# Antibody substitutions against Stage 0 sporulation protein A homolog

Our target is Stage 0 sporulation protein A homolog: MKTILYVDDNPLDIELTLEAIKENQILNPIIVANDGLEALAYLKSEGIYAKRKPGNPCMVLLDLKMPRMDGLEFLAIVKKAENYKRIPVILLTSSREESDLIKGYNLGVNAYVVKPLDFLALIEVVKQIGIFWAIINELPSE

Our starting antibody Fv, numbered sequentially along each chain: VH: QITLKESGPTLVKPTQTLTLTCTFSGFFNKYKKNIISWIRQPPGKALEWLASIDDDDDKYYNPSLKSRLTVTKDTSKNQVVLTMTNMDPVDTATYYCAREVDHQFLYWGQGTLVTVSS VL: DIQMTQSPSSLSTSVGDRVTITCRASQDIDDNLAWYQQKPGKAPKLLIYDATKLMSGVASRFSGSGSGTDFTFTISSLQPEDVATYFCQQAKSSSPTFGQGTKLEIK

Every structure and binding effect we discuss is a computed prediction, not a measurement.

## The heavy-chain loops

We begin with heavy V101W, where predicted recognition of the target is poorer than in the starting design, our running best. This CDR-H3 valine sits against target P11, L12 and E15, along a helix. Tryptophan may be too big there, but the variant cannot be placed reliably, so we cannot inspect its contacts. We keep valine.

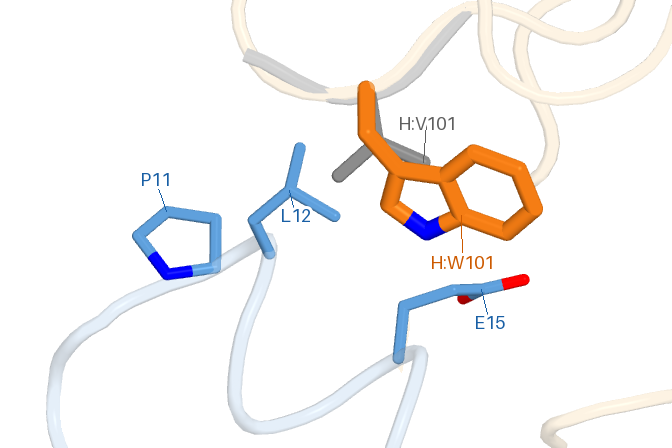
Heavy V101W is overlaid on the earlier pose, with the old side chain gray, the new one orange, and target P11, L12 and E15 blue. Throughout, dashed lines are the polar contacts of just the one model drawn; the description keeps to bonds found in a majority of the models.

Now take heavy Y31S with heavy L106F. This variant is expected to bind less tightly than the running best. Heavy Y31 touches target L18, I30 and V32 and hydrogen-bonds to the I30 backbone, while heavy L106 meets target L12. Serine probably cannot reach as far as tyrosine, but with paired substitutions and an uncertain pose, we cannot divide the blame. We keep neither.

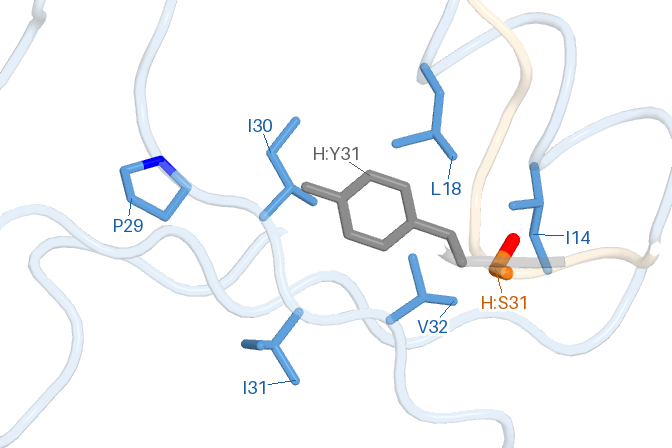
Heavy Y31S is overlaid on the earlier pose near target L18, I30 and V32.

Heavy L106F alone is predicted to come out behind the running best. Again the pose is unreliable, though a rigid ring plausibly fits against target L12 less easily than leucine does. Leucine stays.

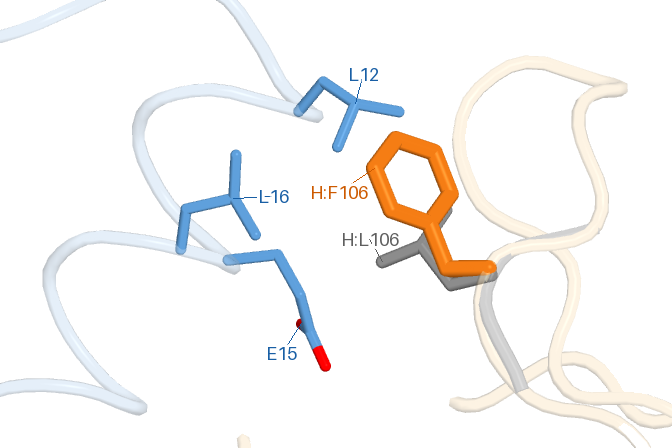
Heavy L106F is overlaid on the earlier pose beside target L12, E15 and L16.

## Around the start of the target helix

With light K53P, predicted recognition improves over the running best. This CDR-L2 lysine forms a salt bridge with target D13, whereas proline makes no lasting contact. Elsewhere, heavy N29 comes to rest against target E15. Proline might restrain the loop helpfully, but the local contacts don't explain the gain. We carry it forward.

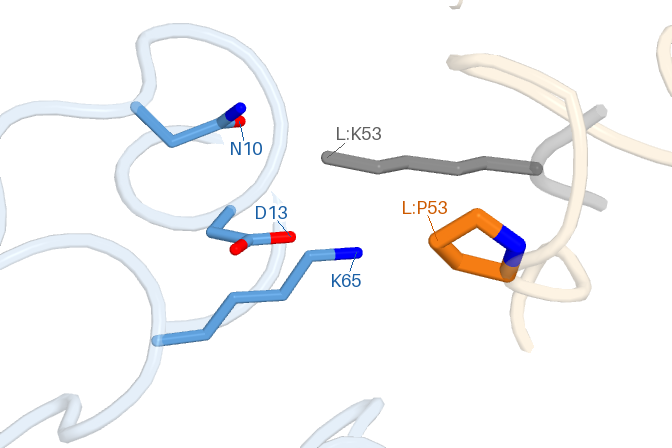
Light K53P appears with target N10, D13 and K65.

The heavy K32N variant is expected to bind more tightly than the running best. Lysine touches target P11 and I14 and hydrogen-bonds to the P11 backbone. Asparagine gives up I14, preserves the P11 interactions and adds a hydrogen bond to target E15, suggesting that a short amide suits this spot. Meanwhile, heavy F27 gains contact with target L18, and heavy N29 stops resting against target E15. We adopt asparagine.

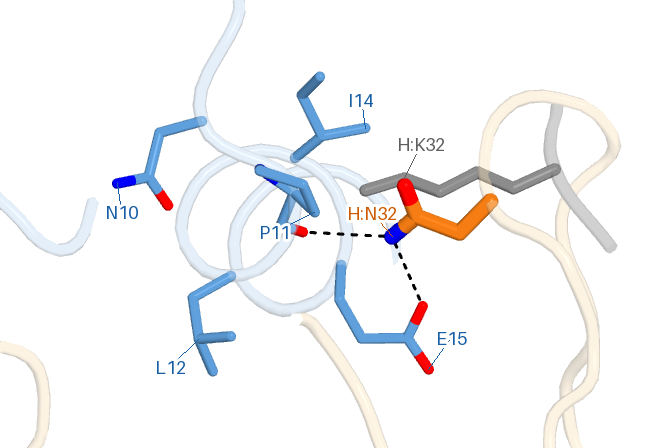
Heavy K32N sits beside target P11, I14 and E15.

If we test light L54I, we expect it to come out about level with the running best. Either isomer only grazes target P116, so moving the branch probably matters little. We stay with leucine.

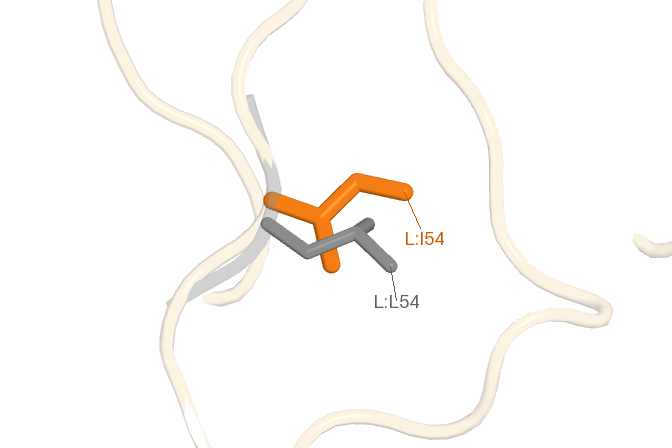
Light L54I has no target residue close enough to draw.

## The target's helix and strand

In the heavy Y31D variant, modelled recognition is poorer than in the running best. Here tyrosine rests against target L18 and V32 and hydrogen-bonds to the strand backbone at target I30 and V32. Aspartate still touches L18 and V32 but loses those bonds, and its charge probably sits badly among nonpolar neighbours. Tyrosine stays.

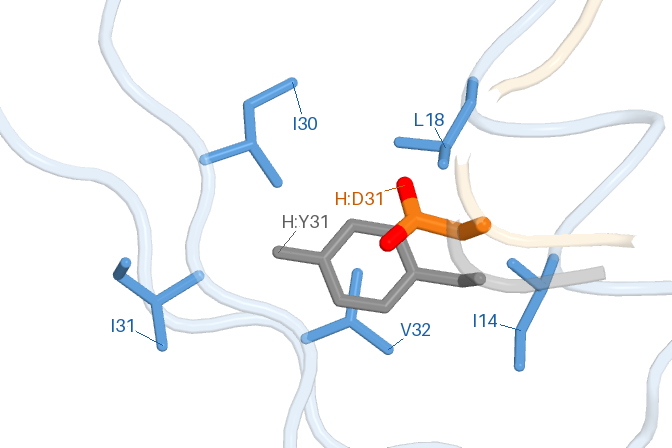
Heavy Y31D appears with target L18, I30 and V32.

The heavy F28S variant is predicted to bind about as well as the running best. Phenylalanine touches target E15, L18 and K22 in the starting design, but by this round it has no persistent contact, and serine merely brushes K22. The ring seems dispensable, though without a gain we leave it in place.

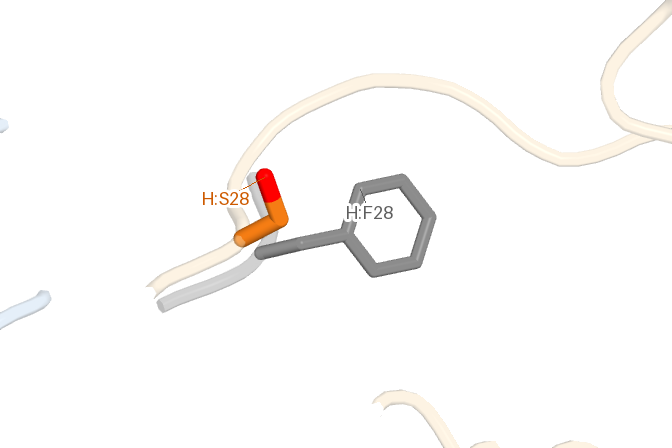
Heavy F28S is shown with no target residue in drawing range.

Next, heavy V101T is expected to come out behind the running best. Threonine keeps valine's contacts with target P11, L12 and E15 and adds a hydrogen bond to E15, while heavy Q104 gains contact with target L12. But heavy N29 loses its own bond to target E15, and heavy Q1 loses backbone hydrogen bonds to target E19 and E23. A new hydrogen bond, it seems, can cost more than it earns. We retain valine.

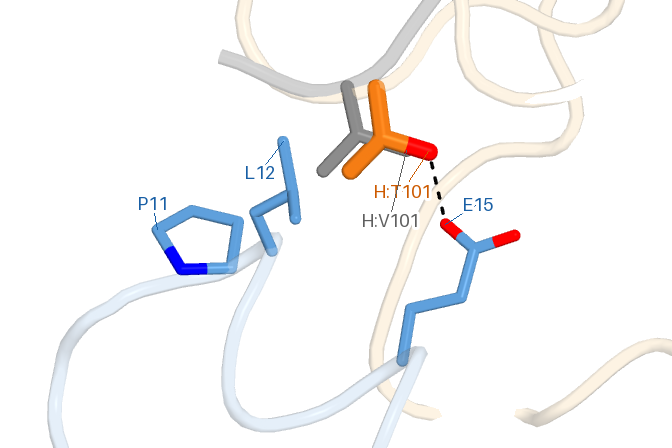
Heavy V101T faces target P11, L12 and E15.

For light N32R, computed recognition improves over the running best. Neither side chain at this CDR-L1 position contacts the target consistently, so the contacts leave the gain unexplained. Arginine goes forward.

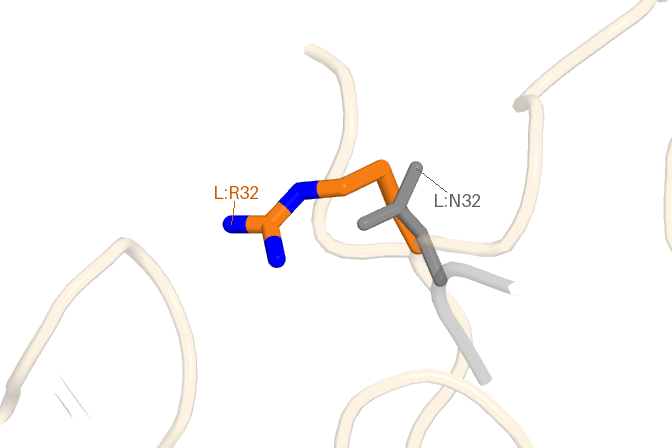
Light N32R appears without any target residue near enough to draw.

The heavy Y31L variant is predicted to bind less tightly than the running best. Leucine still meets target L18 and V32, but its side chain cannot hydrogen-bond to the strand. Heavy N29 also loses contact with target L18, and heavy N32 lets go of target P11. Apparently, being hydrophobic isn't enough, and we keep tyrosine.

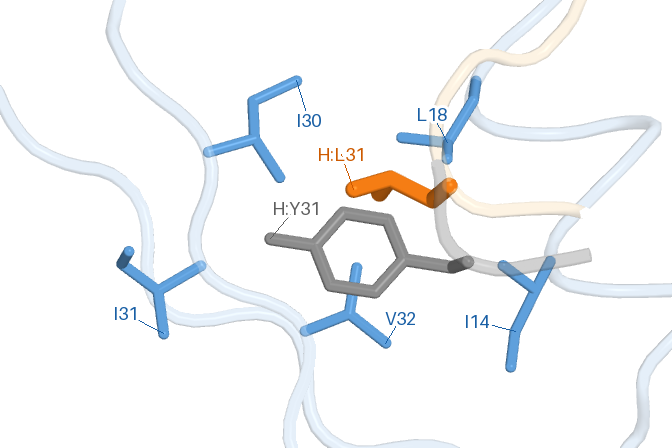
Heavy Y31L lies near target L18, I30 and V32.

Try heavy Y31D on this updated background, and it is expected to fall behind the running best. The strand hydrogen bonds disappear again. This time heavy Q1 also loses its bond to target E19, and heavy F27 comes away from target L18 and E19. We set aspartate aside.

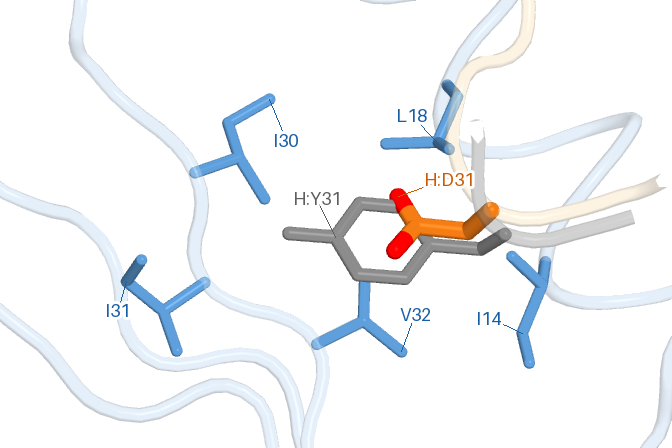
Heavy Y31D is drawn beside target I14, L18, I30 and V32.

In the heavy V101M variant, predicted recognition is far poorer than in the running best. Methionine touches target P11 and L12 but loses E15, and heavy Y31 loses its bond to the target V32 backbone. Valine stays. Taking tryptophan, threonine and methionine together, we can infer that this site prefers something both compact and nonpolar.

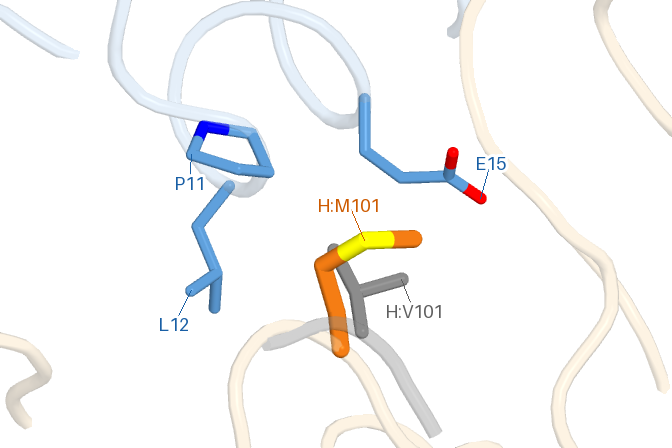
Heavy V101M appears with target P11, L12 and E15.

## Both chains along the helix

This round combines heavy Q104T with light P53K, and the variant is expected to bind more tightly than the running best. Threonine settles against target L12, which glutamine only skims. Lysine restores the salt bridge to target D13, although it also approaches the like-charged target K115. Heavy D102 gains contact with target L12 and heavy L106 with target L16, while heavy Q1 loses its bond to target E19.

We carry both forward. Remember that proline outranks lysine in an earlier background, so we should resist crediting the salt bridge. Closer packing along the helix is a plausible reason, but neither substitution is isolated here.

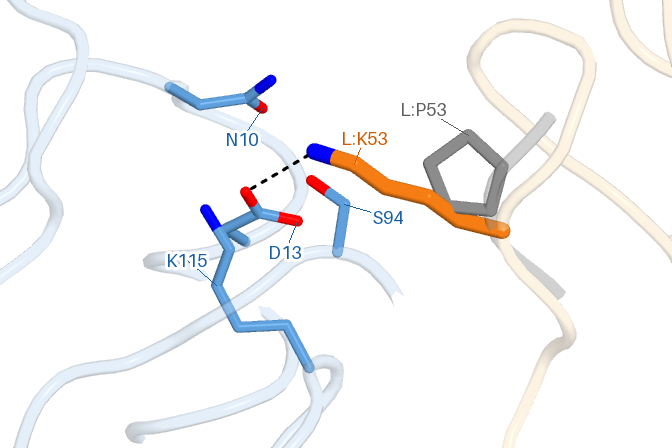
Light P53K is shown with target N10, D13, S94 and K115.

Light M55Y is predicted to come out behind the running best. Both side chains touch target L16, but with tyrosine, heavy Q1 loses its bond to target E23 and heavy F27 leaves target L18 and E19. Perhaps the stiffer ring shifts how the whole antibody sits. We keep methionine.

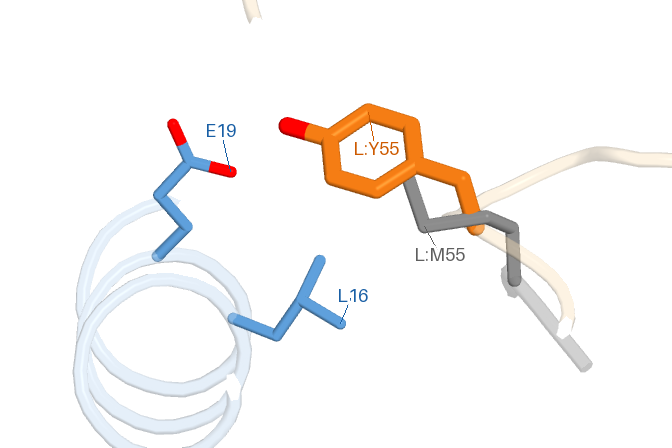
Light M55Y sits near target L16 and E19.

With heavy F27W and light D50V together, modelled recognition is poorer than in the running best. Tryptophan preserves phenylalanine's contacts with target L18, E19 and K22, while valine gives up aspartate's hydrogen bond to target N10 and scarcely reaches it. Heavy Y31 also loses its bond to target V32, and heavy L106 its contact with target L16. Either substitution could be responsible, and we take neither.

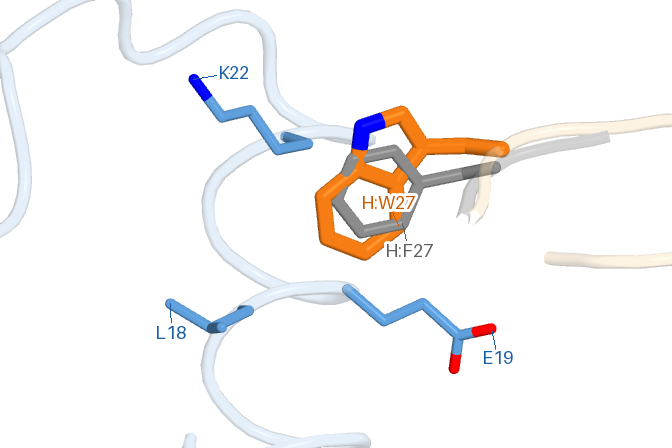
Heavy F27W faces target L18, E19 and K22.

The variant pairing heavy Y31W with light R32F is expected to bind less tightly than the running best. Tryptophan touches target I14, V32 and N34, abandoning target L18 and tyrosine's strand hydrogen bonds. Phenylalanine loses arginine's faint contact with target L12. Elsewhere, light Y49 meets target P116, and light D50 approaches the like-charged target D13. We cannot separate these effects, and we drop both substitutions.

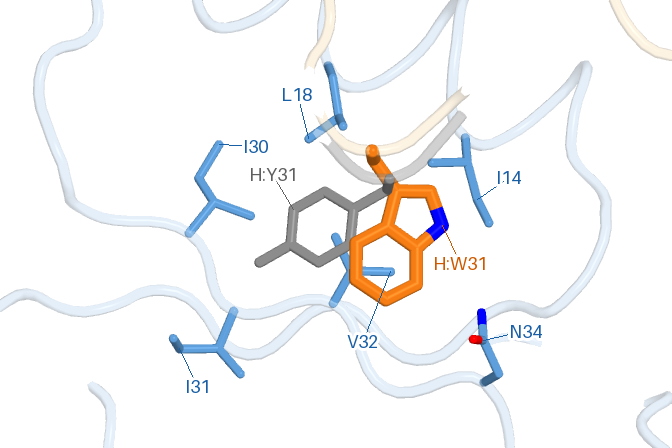
Heavy Y31W appears with target I14, L18, V32 and N34.

## The whole interface

Our overall best carries heavy K32N, heavy Q104T and light N32R, with light K53 restored. Its predicted binding is far better than the start's, and its interface is modelled with confidence.

Here is its sequence: VH: QITLKESGPTLVKPTQTLTLTCTFSGFFNKYNKNIISWIRQPPGKALEWLASIDDDDDKYYNPSLKSRLTVTKDTSKNQVVLTMTNMDPVDTATYYCAREVDHTFLYWGQGTLVTVSS VL: DIQMTQSPSSLSTSVGDRVTITCRASQDIDDRLAWYQQKPGKAPKLLIYDATKLMSGVASRFSGSGSGTDFTFTISSLQPEDVATYFCQQAKSSSPTFGQGTKLEIK

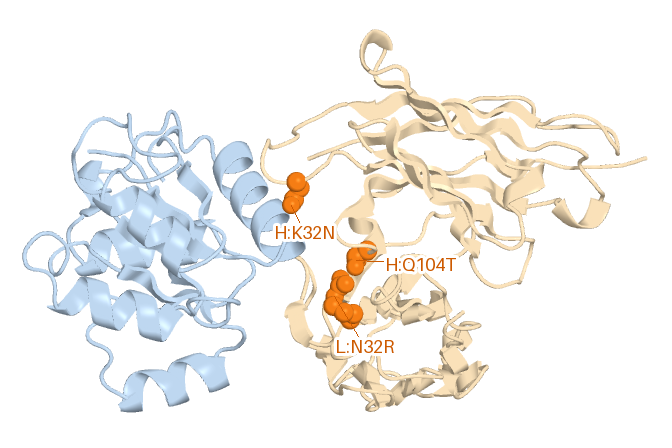
The final complex shows the target in pale blue, the antibody in pale orange, and side chains that differ from the start as orange spheres.

So what does this target want? The predictions favor compact, nonpolar side chains against its helix: valine at heavy 101 and leucine at heavy 106 around target L12, with flexible methionine at light 55 beside target L16. They favor tyrosine at heavy 31, which combines nonpolar contact with hydrogen bonds to the strand backbone, and a short amide at heavy 32, linking target P11 and E15.

They also favor threonine at heavy 104 paired with lysine at light 53, and, for unclear reasons, arginine at light 32. Around this core, heavy F27 covers target L18, E19 and K22. Polar links join heavy R99 to target E15, heavy Y107 to target E19, light Y49 to target D13 and light D50 to target N10, though no round isolates these.

Finally, the predictions favor avoiding extra bulk or polarity at heavy 101, aromatic rings at heavy 106 and light 55, and replacements for heavy Y31 that surrender its hydrogen bonds to the strand.